The starting design is a helical minibinder of 85 residues, modelled against a DinB family protein from Streptomyces. All structures and binding outcomes here are computational estimates, and none has been measured.

Target sequence: MSAELERPPLVGDERTTLLGWLELQRRILRWKCEGLSDQDAHRVVLPTSPLMTMAGLISHMRWVEHTWLEVLFLGGDKTKNPSFDEEDRDADWRVGGRSLAELLAEYETQCERSDEIVAAASLDDVGRDTEFRSGGASLRWMLVHLVEETGRHAGHADIVRELLDGTKGYS

Starting design: RSRAIDELERFLESSGLADVFDFLMADPDFEDDFDKFREQNPNASKKEIVEFLIKWVKYEYFGGGYMSDDARDALKALRKLLKQQ

Folding the sequences together gives this model.
Amino acid sequence: MSAELERPPLVGDERTTLLGWLELQRRILRWKCEGLSDQDAHRVVLPTSPLMTMAGLISHMRWVEHTWLEVLFLGGDKTKNPSFDEEDRDADWRVGGRSLAELLAEYETQCERSDEIVAAASLDDVGRDTEFRSGGASLRWMLVHLVEETGRHAGHADIVRELLDGTKGYS
Amino acid sequence: RSRAIDELERFLESSGLADVFDFLMADPDFEDDFDKFREQNPNASKKEIVEFLIKWVKYEYFGGGYMSDDARDALKALRKLLKQQ
Repeated sequence: MSAELERPPLVGDERTTLLGWLELQRRILRWKCEGLSDQDAHRVVLPTSPLMTMAGLISHMRWVEHTWLEVLFLGGDKTKNPSFDEEDRDADWRVGGRSLAELLAEYETQCERSDEIVAAASLDDVGRDTEFRSGGASLRWMLVHLVEETGRHAGHADIVRELLDGTKGYS
Repeated sequence: RSRAIDELERFLESSGLADVFDFLMADPDFEDDFDKFREQNPNASKKEIVEFLIKWVKYEYFGGGYMSDDARDALKALRKLLKQQ
């Protein structure tokens, strides 16, 4: 496993540990996209979950980070975030014909913004959003959730990648 | 159960939304939250009551990228009712 996919130090403070685990999950998710054509990135391989393509997973995870850190934690603008579409529960999974490279670049840009937000705040700070119950969570809580969700979707990406071309694990 | 909740039940049932009332009451926090709203707004109109219910469902069940189908159905029904007020 490359140094890019190493776990955080076995002993570290809470901030180092949480951010290290989040970054590992993000890198695993991106790693599952390596070598995929745009055609394969958009290919449906789970008939009962047709929106769970590799492209859809990347789009979804971009918007999950935006939801938690820009909207709920900072109380920022949600109007461009499809996760808040009341009519289409799956709007954040819908990517059209957009290239995998474009989707990955947007995800990486969001992750950089997420890191800036986290660096500027205490883990004990509470979200500024008052419209949703989850906006009242601490940054610590939100980071644990992001580790959980990114890891869970990295597991989905494992399955999707295996169905596409037989690739298993991180290799 | 409070008088405010009894009045809400009658209002929603007469509007064809008995299932929405049941959905709301299944949440352990709803009755206290609605009673607090009514204490703070004793003269709330039917329109204002429906607006509160919409806000409460969104607050409780929407956000974080996850909302159940029951919550979406309740929200849709409440928005339709709001247009009628």

The binder rests against two stretches of the target, a loop carrying Glu86 and Arg89 and the segment from Glu131 to Arg133. Its fourth helix presents Lys58, Tyr59 and Glu60, followed by Phe62 in a loop. Its fifth helix lines up Asp69, Arg72, Leu75 and Arg79 along the target's loop, while Asp29 reaches Arg133 from the third helix. Each round makes one substitution in the running best and is judged against it.

Consider F62L. The binder's Phe62 lies against the target's Glu86 and Phe132, and replacing it with leucine is predicted to worsen binding. The variant has no reliable pose, so its contacts are unknown. Leucine is hydrophobic too, but probably lacks the broad, flat face needed to cover both neighbours.

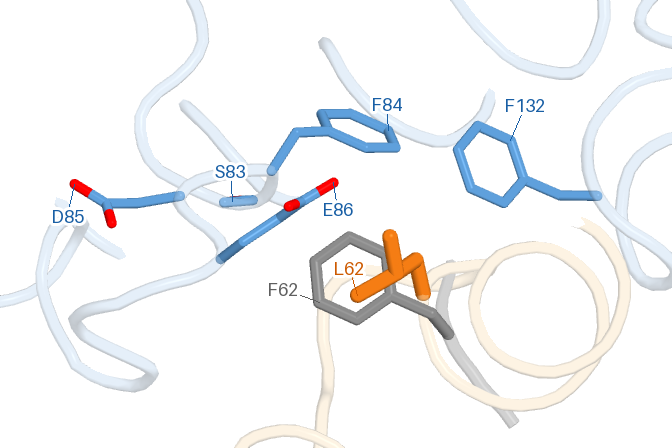
F62L near the target's Phe84, Glu86 and Phe132, with the old side chain gray, the new one orange and target residues blue. Each close-up shows one of several predicted models, with close polar atoms joined by dashes; a bond that most other predictions lack is treated as absent in the text.

Next comes Y59M. Tyr59, on the binder's fourth helix, packs against the target's Glu131, Phe132 and Arg133, and its backbone hydrogen-bonds to that of Arg133. When methionine takes its place, binding should weaken sharply. No dependable pose emerges. A flexible chain may be a poor stand-in for tyrosine's shape, which could help keep the two backbones aligned.

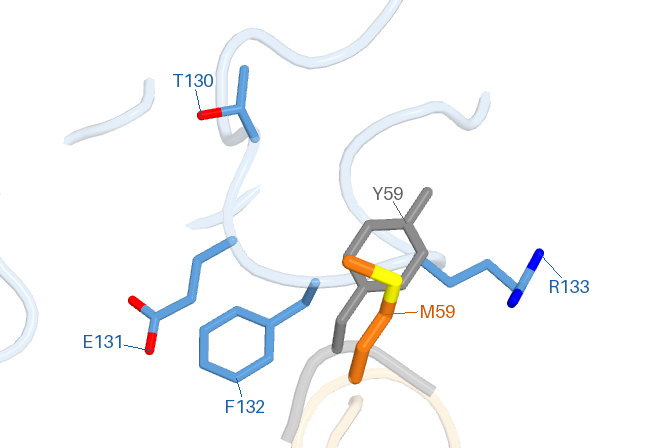
Y59M beside target residues Thr130 to Arg133.

Let's talk about E60D, which shortens the binder glutamate that forms a salt bridge with the target's Arg133. It is predicted to hurt binding badly, and the model cannot place the variant with confidence. The charge is unchanged, so the trouble may be aspartate's shorter reach or its lower tendency to form a helix.

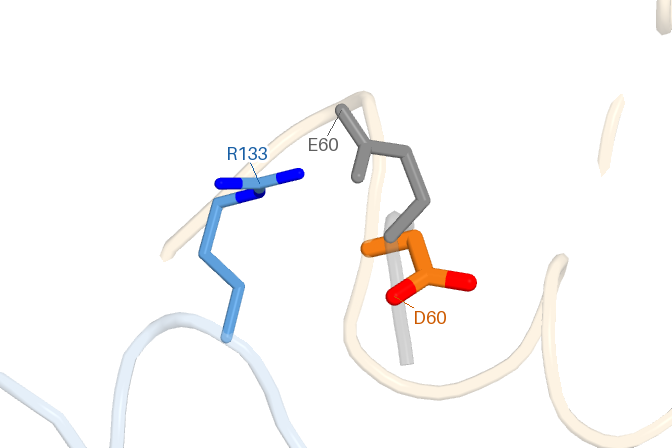
E60D laid onto the earlier design's pose, with the target's Arg133.

K58Y replaces the binder lysine that forms salt bridges with the target's Glu86 and Glu131. With tyrosine there, the predicted hold on the target loosens greatly, and the pose becomes uncertain. A neutral ring presumably cannot replace a positive charge set between acidic side chains.

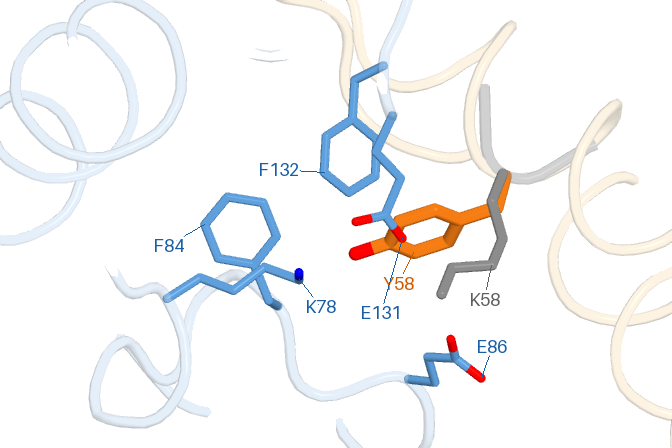
K58Y laid onto the earlier design's pose, near the target's Lys78, Glu86, Glu131 and Phe132.

Consider M67F, in the binder loop before the fifth helix, where methionine only grazes the target's Arg89. This substitution is predicted to improve binding and becomes the running best. Phe67 settles against the target's Phe84, Glu86 and Phe132. Elsewhere, the binder's Phe62 gains contact with the target's Thr67, and its Arg72 packs against Glu86, although Asp29 loses its salt bridge to Arg133. The ring likely fills space that methionine left underused.

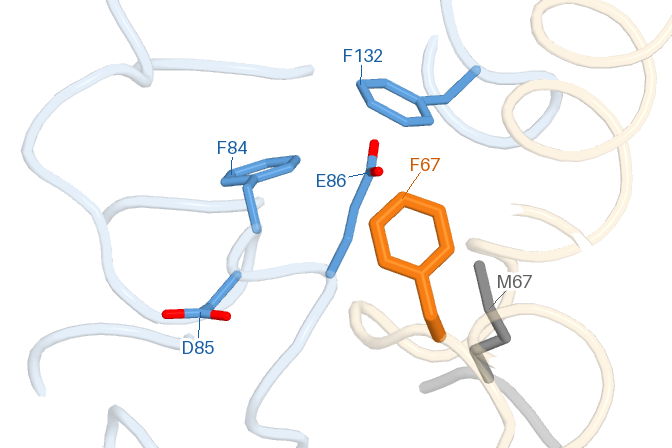
M67F among the target's Phe84, Asp85, Glu86 and Phe132.

D27N alters a binder loop residue that has no lasting contact with the target. When it is applied, binding should strengthen, so it is carried forward. Asn27 makes no lasting contact either, and the contacts leave the gain unexplained. Removing a negative charge from an acidic stretch of the binder might steady the loop.

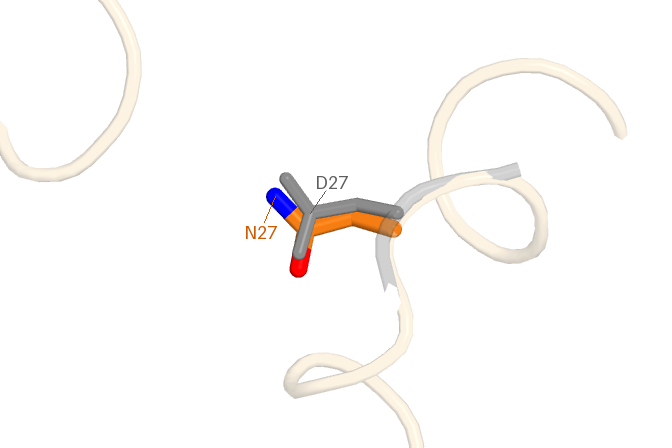
D27N, with no target residue close enough to be drawn.

Let's talk about Y59I. The binder's Tyr59 still lies along the target's Glu131 to Arg133, backbone hydrogen bond included. Isoleucine is predicted to hurt binding severely and yields no trustworthy pose. As with methionine, hydrophobicity alone seems insufficient here.

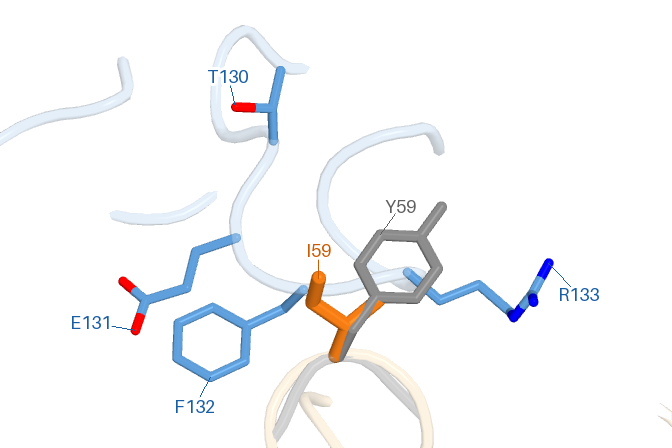
Y59I laid onto the earlier design's pose, beside target residues Thr130 to Arg133.

K58N returns to the binder's Lys58, which now sits near the target's like-charged Lys78 and touches Phe132 while bridging Glu86 and Glu131. Provided asparagine is present, the modelled hold is far looser, with no settled pose. Both neutral replacements have fared badly, suggesting that the salt bridges outweigh any repulsion from Lys78.

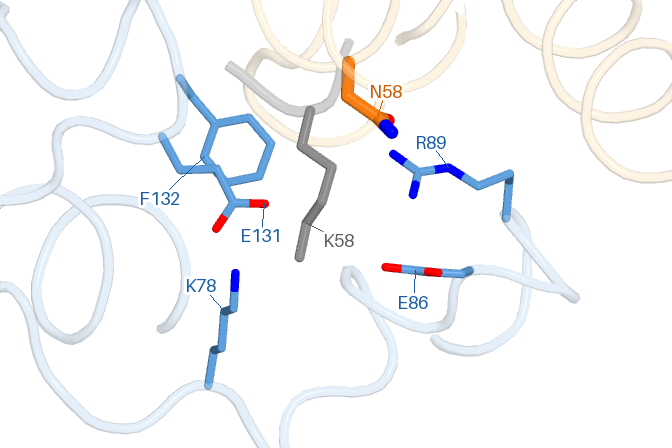
K58N near the target's Lys78, Glu86, Arg89, Glu131 and Phe132.

Consider Y59T, which puts a small polar side chain where the binder's tyrosine covers the target's Glu131, Phe132 and Arg133. Predicted binding is much worse, and the pose is again unresolved. Threonine has a hydroxyl, but probably holds it on too short a frame to imitate tyrosine.

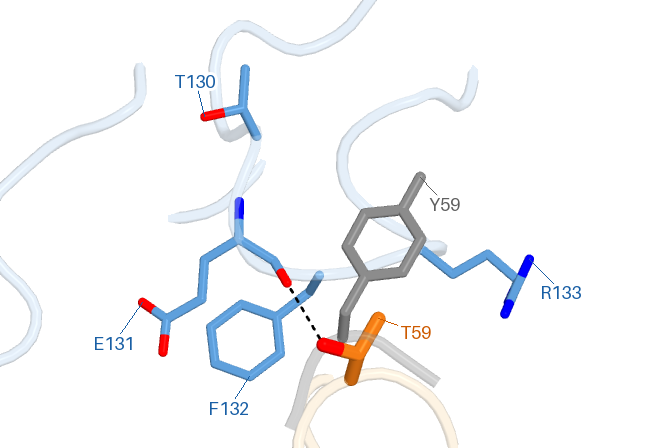
Y59T beside target residues Thr130 to Arg133.

E60H exchanges the binder glutamate paired with the target's Arg133 for histidine. When this change is applied, binding is expected to strengthen, and it joins the running best. His60 only brushes Arg133, and the binder's Phe67 loses its contact with Glu86, so the contacts do not account for the gain. Read alongside E60D, the result suggests that size and shape matter more at this position than negative charge.

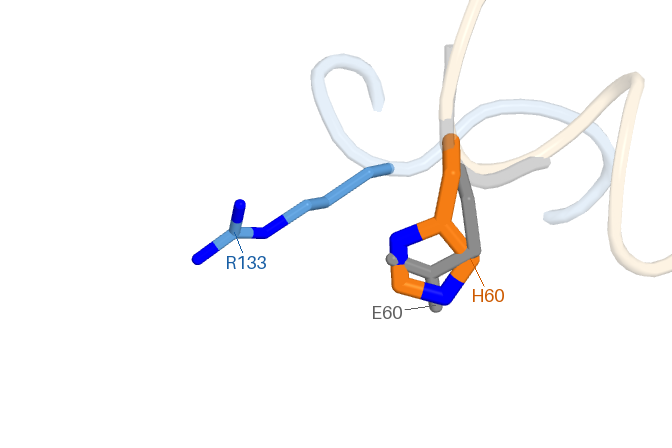
E60H next to the target's Arg133.

Let's talk about K76R, on the binder's fifth helix, where lysine makes glancing contact with the target's Glu87. It is predicted to hurt binding and is set aside. Arg76 does form a salt bridge with Glu87, but the pose shifts. The binder's Phe62 picks up the target's Thr67, Ser83 and Phe84, while Phe67 leaves Arg89. The new pairing may come at the expense of the overall fit.

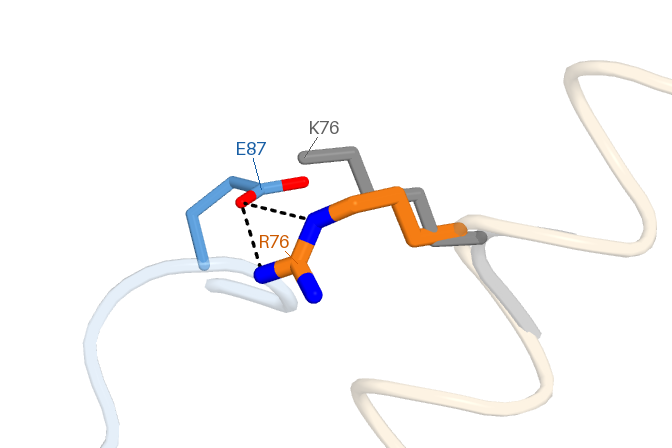
K76R next to the target's Glu87.

K83R changes a residue near the end of the same binder helix, with no persistent target contact. Provided arginine is present, the predicted hold tightens, and the substitution is kept. Arg83 also stays clear of the target, but the binder's Phe67 now packs against Glu86 and Glu87. Any benefit is probably indirect, perhaps through a steadier helix.

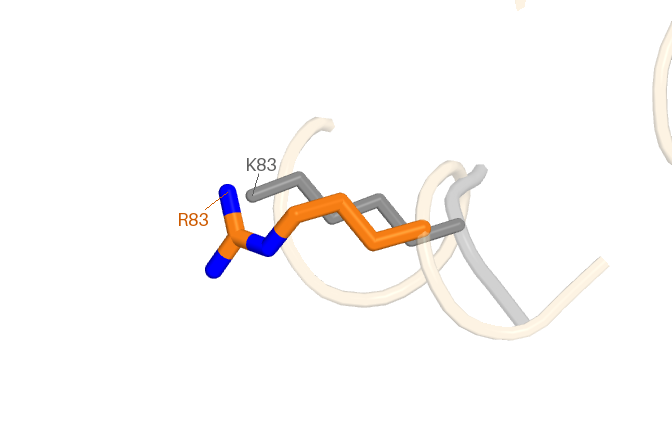
K83R, with no target residue close enough to be drawn.

Consider Y59F, which removes only the hydroxyl from the binder tyrosine, now resting on the target's Phe132 and Arg133 and bonded to the Arg133 backbone. Predicted binding worsens greatly. Phe59 keeps those contacts and adds Glu131, while the binder's Lys58 gains Phe132 and its Phe62 gains Thr67 and Ser83. However, Phe62 loses Glu86, and Phe67 loses Glu87 and Arg89. Taken together, the replacements suggest that both ring and hydroxyl matter, though the contacts show no direct partner for the hydroxyl.

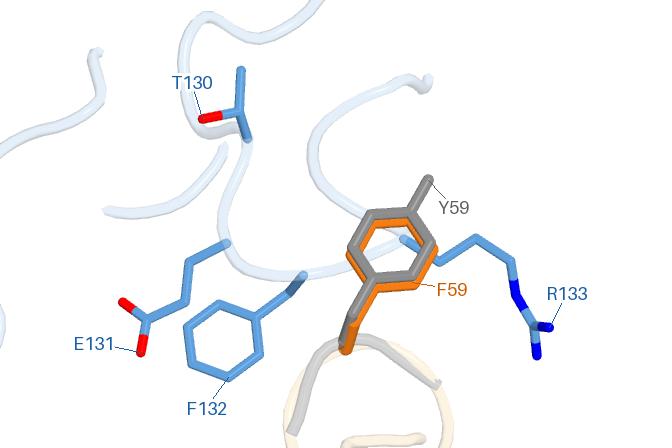
Y59F beside target residues Thr130 to Arg133.

D29E lengthens an aspartate on the binder's third helix, whose salt bridge with the target's Arg133 is back in the running best. When it is applied, binding should weaken. Glu29 preserves the bridge and the binder's Lys58 gains Phe132, but Phe62 parts from Glu86 and Phe67 from Glu87. The extra length may nudge the binder away from the target's acidic loop.

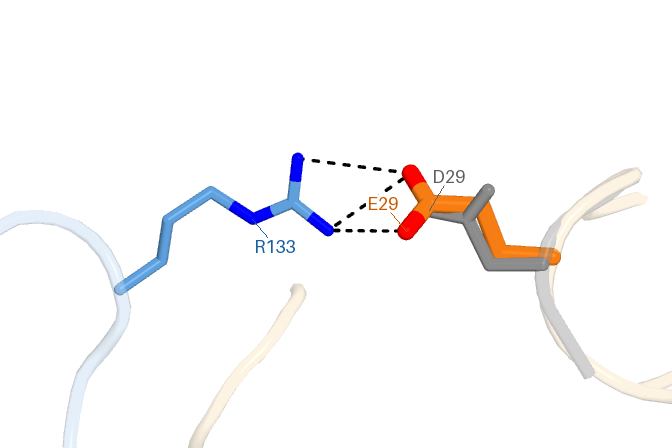
D29E next to the target's Arg133.

Let's talk about K76R again, this time with Arg83 in place and the binder's Lys76 packed against the target's Glu87. Here it is predicted to hurt binding heavily. The salt bridge to Glu87 forms and the pose shifts once more. Despite new contacts for the binder's Lys58 and Phe62, Phe62 loses Glu86, and Phe67 loses Glu87 and Arg89. In both backgrounds, the added bridge seems not to repay the disturbed packing.

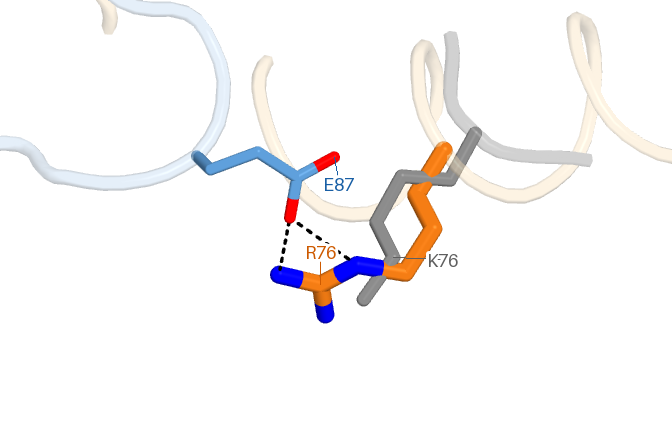
K76R in the design carrying Arg83, next to the target's Glu87.

The best design overall carries M67F, D27N, E60H and K83R. It is predicted to bind far better than the start, and its interface is modelled with confidence.

Final design: RSRAIDELERFLESSGLADVFDFLMANPDFEDDFDKFREQNPNASKKEIVEFLIKWVKYHYFGGGYFSDDARDALKALRKLLRQQ

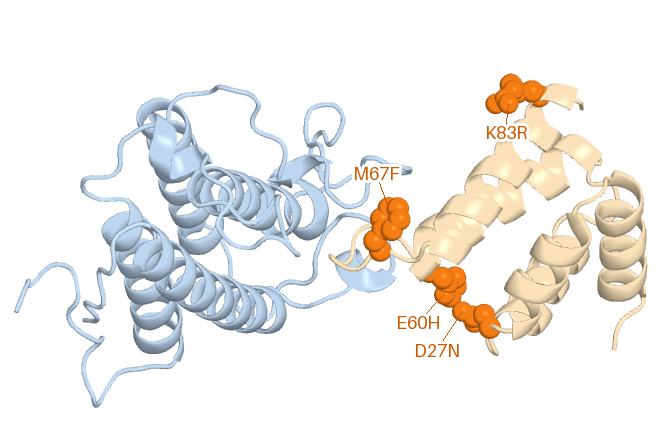
The whole final complex, with the target pale blue, the binder pale orange and the side chains that differ from the start as orange spheres.

For this target, the predictions favor a binder that grips both the Glu86 to Arg89 loop and the Glu131 to Arg133 segment. On the binder, position 58 calls for a long, positive side chain between the target's Glu86 and Glu131, and position 59 for tyrosine itself, against Phe132 and Arg133. Phenylalanine suits position 62, on Glu86 and Phe132, and position 67, which ends up on Glu86, Glu87 and Arg89. Around the target's Arg133, the favored binder residues are aspartate at 29 and histidine at 60, which hydrogen-bonds to it in the final model.

The binder's Asp69 and Arg79 form salt bridges with the target's Arg89 and Glu86, and Arg72 and Leu75 add packing, though none of these was varied. Lysine is preferred at binder position 76, and Asn27 and Arg83 appear to help from outside the interface. The predictions argue against neutralizing Lys58, replacing Tyr59, shrinking Phe62, swapping aspartate and glutamate at 29 or 60, and gaining a salt bridge that moves the aromatic rings off the target's acidic loop.